Minibinder against the bacterial ribonuclease VapC: swaps at the helix 3 and helix 4 interface

The site on this target poses a mixed chemical problem. Greasy side chains sit among acids and arginines, so a binder has to cover the oily patches without stranding a charge, and still answer the charged residues around them. The target is Ribonuclease VapC, a bacterial toxin that cuts RNA. The binder is a minibinder of 69 residues. All structures and outcomes here are computed, not measured, and the predicted effects on binding may be wrong.

Target sequence: MTVVDTNVLIDIFSDDPTWARWSTEQVIAAGNAGPVVTTPINYAELSARFDKRSDLTAWLDRLEVKLEETPPDALFRAGKAFAAYRESGGPRTSLLADFLIGAHAEVIGHAILTRDTRRFRTYFPAVRLIAPDTP
Starting binder sequence: NPPLELANVSPGESLEEVKRKARKAFRKLLRQGQFKIVRQIYAAVIEILPEKDQDKFFRFFMRELKAFQ

In silico complex, binder last:
Amino acid sequence: MTVVDTNVLIDIFSDDPTWARWSTEQVIAAGNAGPVVTTPINYAELSARFDKRSDLTAWLDRLEVKLEETPPDALFRAGKAFAAYRESGGPRTSLLADFLIGAHAEVIGHAILTRDTRRFRTYFPAVRLIAPDTP
Amino acid sequence: NPPLELANVSPGESLEEVKRKARKAFRKLLRQGQFKIVRQIYAAVIEILPEKDQDKFFRFFMRELKAFQ
Repeated sequence: MTVVDTNVLIDIFSDDPTWARWSTEQVIAAGNAGPVVTTPINYAELSARFDKRSDLTAWLDRLEVKLEETPPDALFRAGKAFAAYRESGGPRTSLLADFLIGAHAEVIGHAILTRDTRRFRTYFPAVRLIAPDTP
Repeated sequence: NPPLELANVSPGESLEEVKRKARKAFRKLLRQGQFKIVRQIYAAVIEILPEKDQDKFFRFFMRELKAFQ
């Protein structure tokens, strides 16, 4: 099973001139291998691109990407990971979304399909990543 | 290859013939709600197209998906 990160879904939605094809083909490949999901925080980030929730839902349904609830254990894990990042001197930026996605995948046992692997590698090293720089 | 057979697409056909056959299959299958099969046809067609035509077919595929809604 695969969690699809916001950057991959935005590539497809915006028809990104560099990444739209790679992101589309990876979502297709993940769907052939098993269920494909997105998380509540990814859904919230995507919502900025849509006028109505029903439009976003229909778009995800056509991709066969399901919205999967983040369990409380993953919410807590994400908060602790984010706090540790800040205590280690991590820059004061809005990165909680990456920790939520990483914790969701770790707790449930999903791979992450993403173009940005760096933060997942440090705090969620056991999570398998599907990215342009992986074979 | 079942997805290629379903779209009546063969290796070696011109991009224009591939598009014509794929459009016919995509429109029928999209109307039926068969989104997974449509994506399987896309993936199979990409594998047999010359590299120079792959981006053109991708853009065609995206236009067909957008036109459906």

The target's greasy residues at the site are I12, A20, I28, W59 and L63, and its charged ones include D15, R21, E25, D61, R62 and E64. The starting binder meets them mostly with two helices. On helix 3, F35 lies against R62, K36 against E64, R39 reaches I28, L63 and E64, and Y42 hydrogen-bonds to E25. On helix 4, Q54 hydrogen-bonds to R21, and F58 covers A20, R21 and T24. Near the chain's end, Q69 hydrogen-bonds to R62. Each step below makes one or more swaps in the working design, the best version so far.

Step 1 is the swap R39Q, in the middle of helix 3. It comes out ahead in the prediction and becomes the working design. R39 has a salt bridge with the target's E64 and a hydrogen bond to the backbone of R62. Q39 gives up both, keeps contact with I28 and E64, and bonds to the backbone of L63. Nearby, F35 now also touches D61 and E64, and K36 bonds to the backbone of G31. A neutral side chain probably sits more easily beside greasy I28 than a charged one.

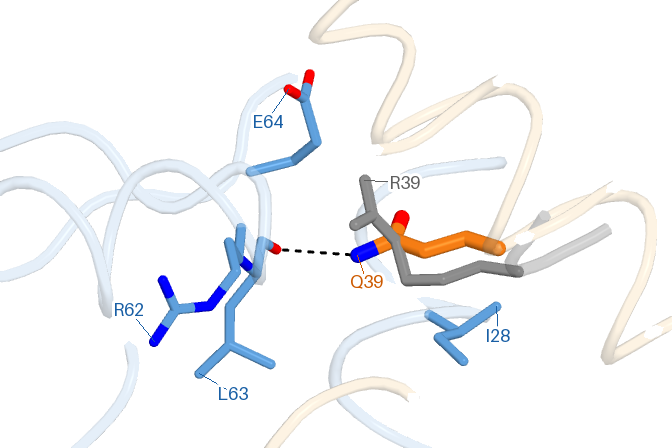
Close-up of R39Q with the target's I28, R62, L63 and E64; the old side chain is gray, the new one orange and the target's residues blue. Each close-up shows one of several predicted models, with close polar atoms joined by dashes; the description keeps to bonds found in a majority of the models.

Step 2 is K66R, near the end of helix 4. This single swap comes out far behind, so K66 stays. K66 forms a salt bridge with the target's D15, whereas R66 only grazes I12 and D15. Both side chains are positively charged, so charge alone doesn't explain the loss; the larger arginine may simply fit less well here.

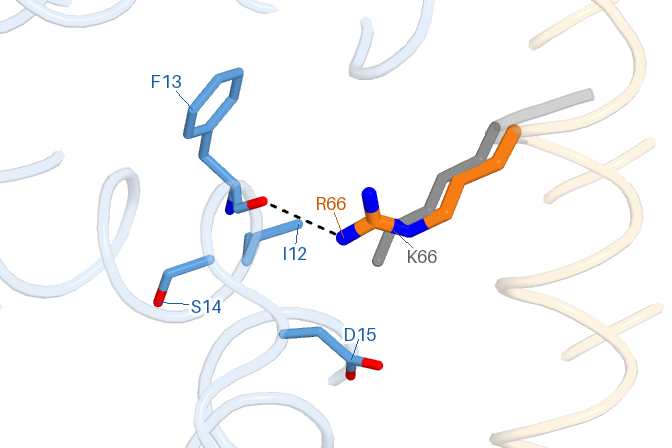
Close-up of K66R with the target's I12, F13, S14 and D15.

Step 3 combines Q39A on helix 3 with Q54R, K56E and F58R on helix 4. The set is expected to reduce affinity sharply and is dropped. The model finds no reliable placement for this variant, so its new contacts can't be read. What is at stake is clearer: Q39's contacts, Q54's bond to R21, and F58's cover over A20, R21 and T24. K56 has no steady contact to lose. F58R puts a positive charge near the target's R21, which likely hurts, but the four swaps can't be separated.

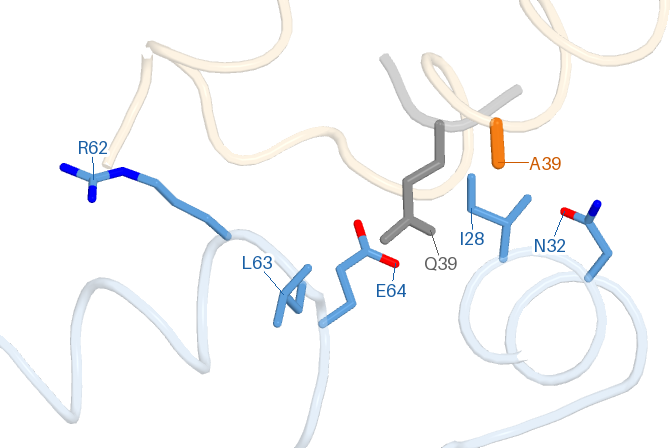
Close-up of Q39A with the target's I28, N32, R62, L63 and E64.

Step 4 pairs K36W on helix 3 with F58L on helix 4. It falls far behind in the prediction, and the working design stands. K36 bonds to the backbone of G31 and lies against E64; tryptophan has no positive charge to offer that acid. Leucine is greasy like F58 but lacks its flat ring. Either loss could matter, and the binding pose is again unresolved.

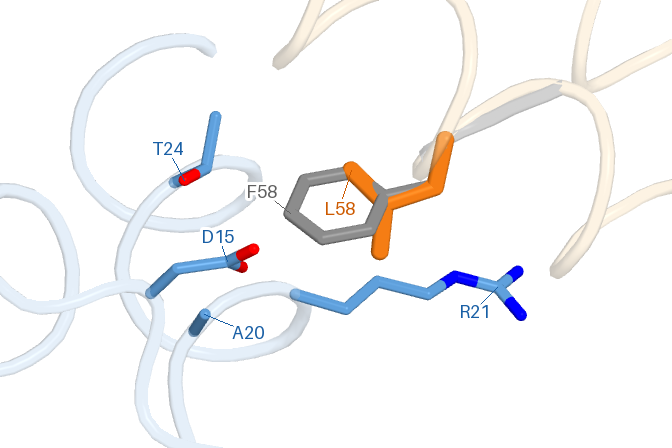
Close-up of F58L, laid onto the earlier design's pose, with the target's D15, A20, R21 and T24.

Step 5 brings together Y42H, D55A, F58L and L65F. The outcome is a large predicted drop, and none of the four is kept. Y42 bonds to the target's E25 and also rests on I28, while F58 covers A20, R21 and T24. D55 and L65 make only light contact, with R21 and R62. Histidine is smaller and more polar than tyrosine, so it probably covers I28 less well, though no dependable pose shows this.

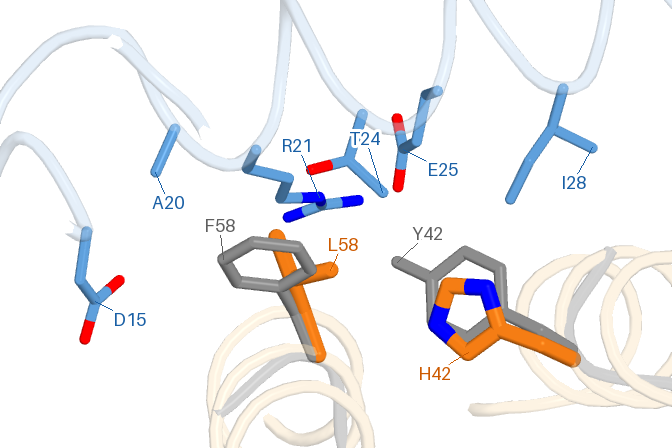
Close-up of F58L and Y42H, laid onto the earlier design's pose, with the target's D15, A20, R21, T24, E25 and I28.

Step 6 makes four swaps: Q39L on helix 3, and D55N, F60L and K66R on helix 4. Together they come out ahead, and all four carry forward. L39 touches I28, L63 and E64, a greasy side chain against a partly greasy patch. N55 hydrogen-bonds to R21, which D55 only brushes. R66 trades the salt bridge with D15 for a bond to the backbone of F13. L60, like F60, has no steady contact. The backbones of L65 and F68 also bond to R62, and L65 now rests on it. The better fit of L39 is a plausible contributor, but the credit is shared; K66R, costly by itself in step 2, is tolerated in this company.

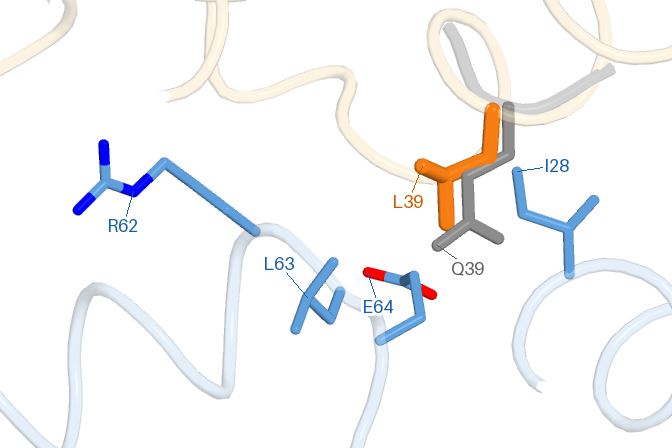
Close-up of Q39L with the target's I28, R62, L63 and E64.

Step 7 joins K36H on helix 3 with R59N on helix 4. It is expected to reduce affinity by a wide margin, so both positions revert. H36 still touches E64 but loses the bond to the backbone of G31. R59 holds a salt bridge with the target's D15, and uncharged N59 has no steady contact at all. Losing that charge pairing is the likelier cost, though the pair was not split.

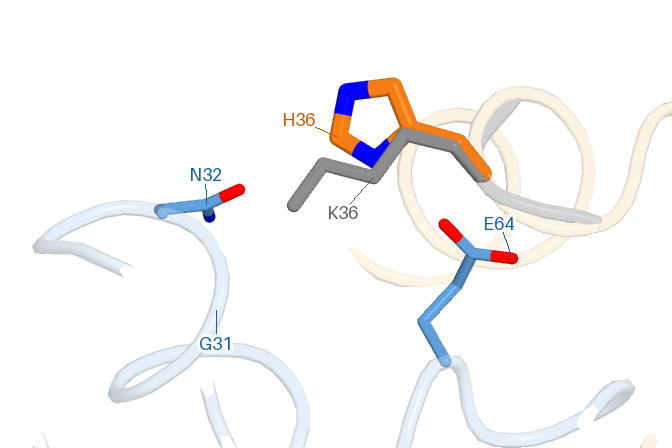
Close-up of K36H with the target's G31, N32 and E64.

Step 8 is R66W on helix 4 with F68V in the loop after it. The pair is expected to enhance affinity, and both swaps join the working design. R66 makes one bond, to the backbone of F13; W66 spreads over I12, W59, R62 and L63. V68 has no steady contact, where F68 had touched R62 and bonded to it through its backbone. L65 no longer rests on R62, while F61 now meets I28. The broad aromatic surface of W66 probably suits this greasy corner, but F68V came with it.

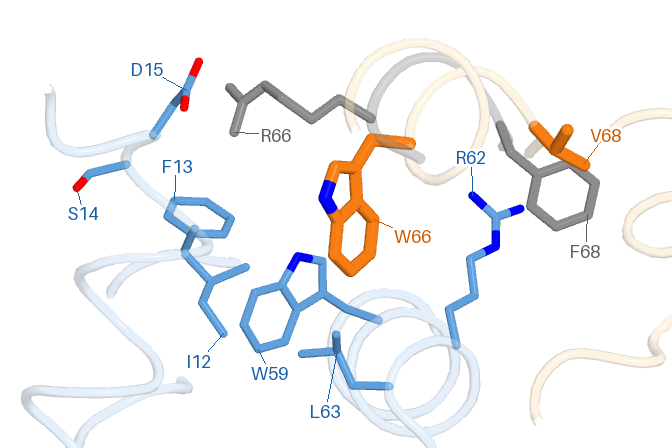
Close-up of R66W and F68V with the target's I12, F13, S14, D15, W59, R62 and L63.

Step 9 swaps I46G, F58I, F61W and V68A. It comes out far behind, and nothing is kept. F58 covers A20, R21 and T24, and F61 rests on I28; I46 only skims R21 and E25, and V68 has no steady contact. Isoleucine has no aromatic ring, and glycine is a poor helix former, so either may contribute. With no trustworthy pose, the blame stays shared.

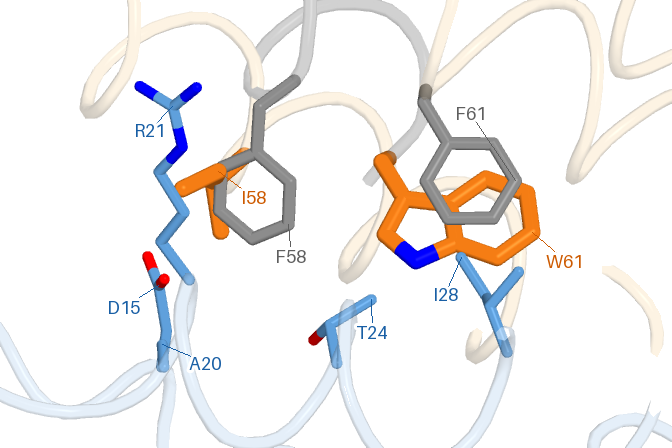
Close-up of F58I and F61W with the target's D15, A20, R21, T24 and I28.

Step 10 tries F58V with M62L, both on helix 4. The prediction puts it far behind the working design, which is unchanged. Valine is much smaller than phenylalanine and likely leaves part of the A20, R21 and T24 surface uncovered. M62 makes only glancing contact with I12, D15 and T24. The pose is not settled.

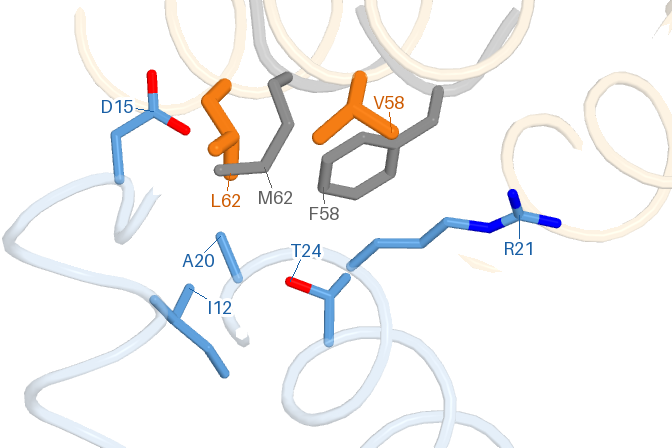
Close-up of F58V and M62L with the target's I12, D15, A20, R21 and T24.

Step 11 is L39F alone. It is expected to reduce affinity greatly, so L39 remains. F39 touches the same three target residues as L39: I28, L63 and E64. The contact list therefore doesn't explain the drop; the bulkier ring may fit less comfortably.

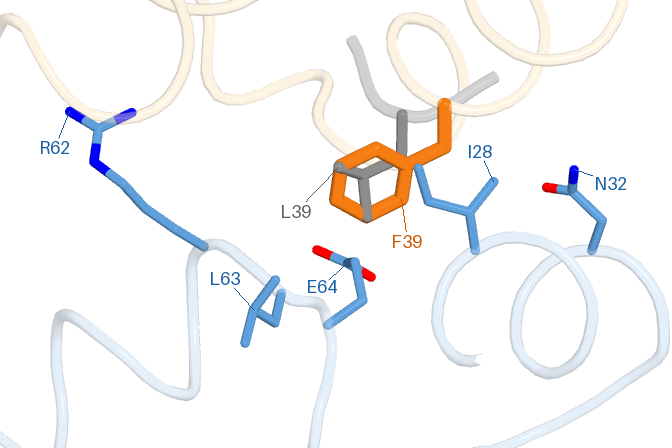
Close-up of L39F with the target's I28, N32, R62, L63 and E64.

Step 12 combines A43S and I46V on helix 3 with N55H and R59Y on helix 4. The group lands far behind and is set aside. R59's salt bridge with D15 is the strongest contact at risk, and tyrosine carries no charge to replace it. A43, I46 and N55 touch the target only lightly. That makes R59Y a suspect, not a proven cause, since the model gives no firm placement.

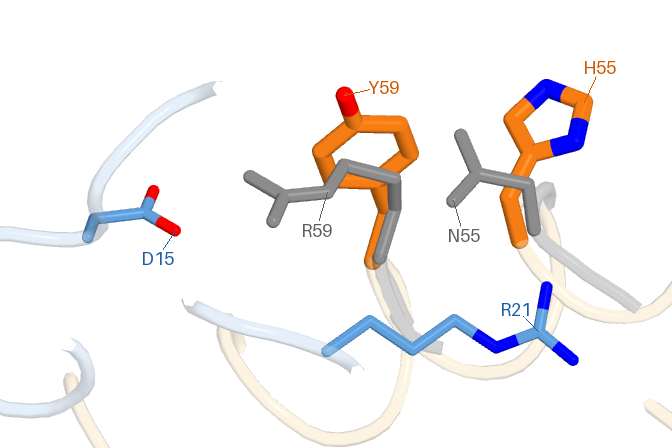
Close-up of R59Y and N55H, laid onto the earlier design's pose, with the target's D15 and R21.

Step 13 pairs K36E on helix 3 with Q69S in the end loop. The predicted loss is large, and both are rejected. K36 lies against the target's E64, so E36 would set acid against acid, a likely repulsion. Q69 only brushes R62, and serine is shorter. No clear pose emerges to test this.

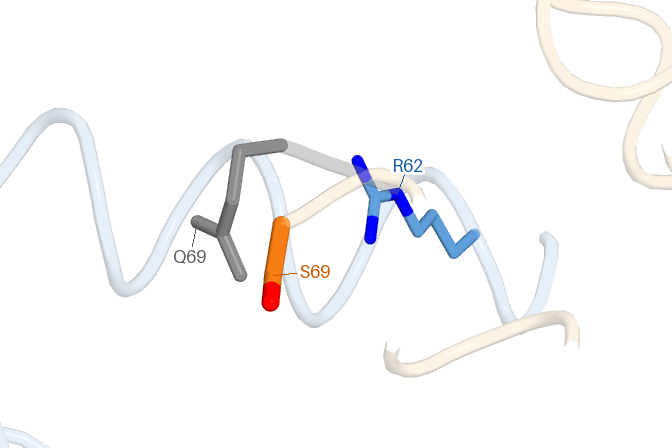
Close-up of Q69S, laid onto the earlier design's pose, with the target's R62.

Step 14 swaps F61S and M62Y, neighbors on helix 4. They come out far behind together, and the working design holds. F61 rests on the target's I28, and small, polar serine is a weak substitute for that greasy contact. M62 sits lightly near I12, D15 and T24, where tyrosine is bulkier. The variant has no reliable pose, so the two effects stay tangled.

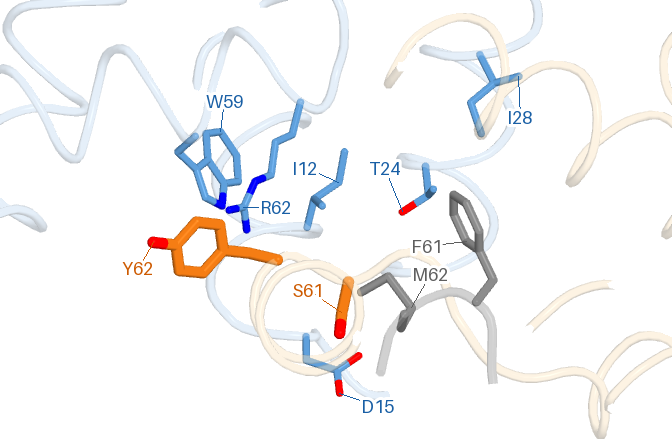
Close-up of M62Y and F61S, laid onto the earlier design's pose, with the target's I12, D15, T24, I28, W59 and R62.

Step 15 is I46L on helix 3 with F58M on helix 4. It is expected to weaken binding severely, and neither swap is retained. Methionine is long and greasy but not aromatic, so it probably can't replace F58's ring over A20, R21 and T24. I46 has only slight contact with R21 and E25. Once more the pose is uncertain.

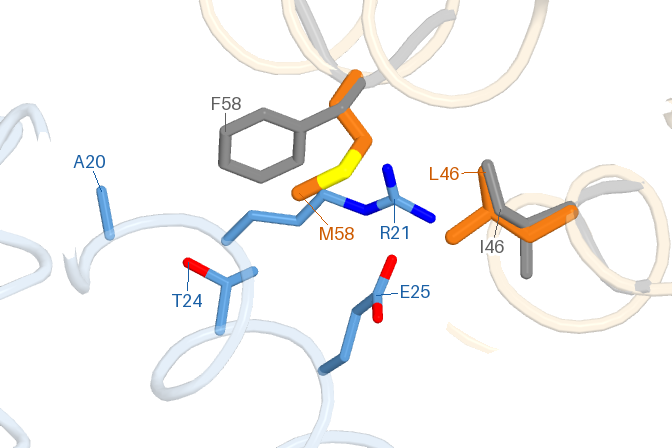
Close-up of F58M and I46L, laid onto the earlier design's pose, with the target's A20, R21, T24 and E25.

Step 16 brings F35H, L39R, Q54E and V68F. The set comes out far behind, despite several added contacts. R39 regains a salt bridge with E64 and a bond to the backbone of R62, E54 forms a salt bridge with R21, and F68 touches R62 again. Against that, H35 keeps only R62 of the three residues F35 touches, losing D61 and E64; R39 loses L63, and K36 loses E64. Returning a charge to the greasy spot at 39 may be part of the cost.

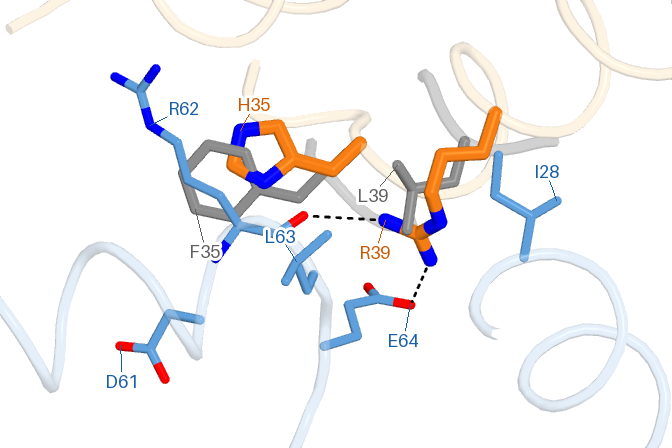
Close-up of L39R and F35H with the target's I28, D61, R62, L63 and E64.

Step 17 is V68H alone, in the end loop. It comes out level with the working design, so V68 stays. V68 has no steady contact and H68 only grazes R62, which fits a position with little influence.

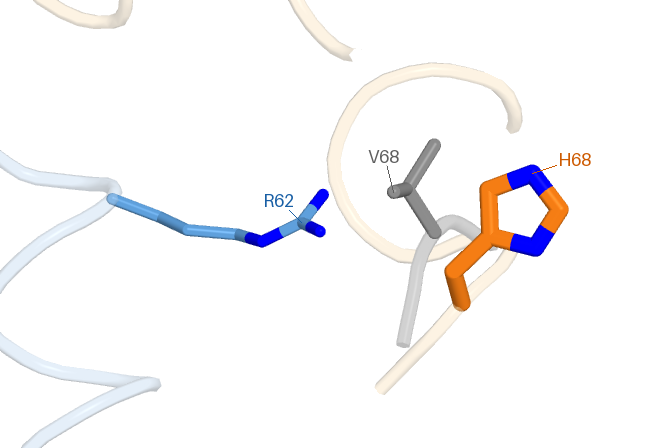
Close-up of V68H with the target's R62.

Step 18 pairs R59Y with Q69N. It comes out behind, though less severely than most sets that fall short, and is not adopted. Y59 merely skims D15 in place of R59's salt bridge, and N69 loses the light touch on R62. N55's bond to R21 doesn't make up the difference. The missing charge at 59 is the likelier reason.

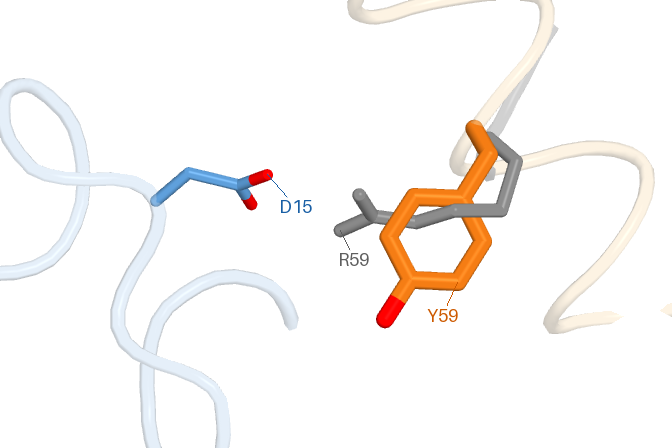
Close-up of R59Y with the target's D15.

The best design overall is the one from step 8. It differs from the start by R39L, D55N, F60L, K66W and F68V, and is predicted to be far better than it.

Best binder sequence: NPPLELANVSPGESLEEVKRKARKAFRKLLRQGQFKIVLQIYAAVIEILPEKDQNKFFRLFMRELWAVQ

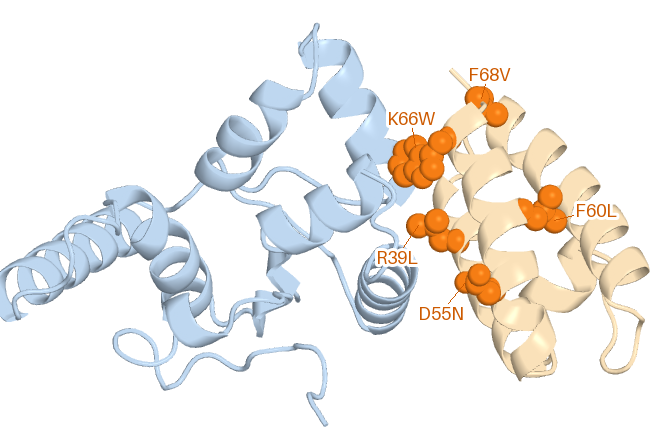
The whole final complex, with the target pale blue, the binder pale orange and the side chains that differ from the start as orange spheres.

What this target wants, as far as the predictions go, is a greasy core with a few well-placed polar partners. Position 39, facing I28, L63 and E64, favors a neutral, mid-sized side chain: leucine is the best seen, phenylalanine costs a lot by itself, and arginine trails in both comparisons. Position 66 favors tryptophan over I12, W59, R62 and L63, though it arrived alongside F68V. Position 58 seems to need phenylalanine against A20, R21 and T24; leucine, isoleucine, valine, methionine and arginine all sit in sets that fall far behind, but none was tried alone.

The predictions also favor keeping a positive charge at 59 for D15, and lysine at 36 beside E64. F35, Y42 and F61 look worth keeping for their contacts with D61, R62 and E64, with E25 and I28, and with I28, and Q54 for its bond to R21. These four were changed only in company, so the evidence is softer. Position 68 appears more forgiving, at least between valine and histidine. Above all, avoid burying a charge beside I28, setting an acid against E64, or counting contacts as proof of a better design: steps 11 and 16 keep or add several and still fall far behind.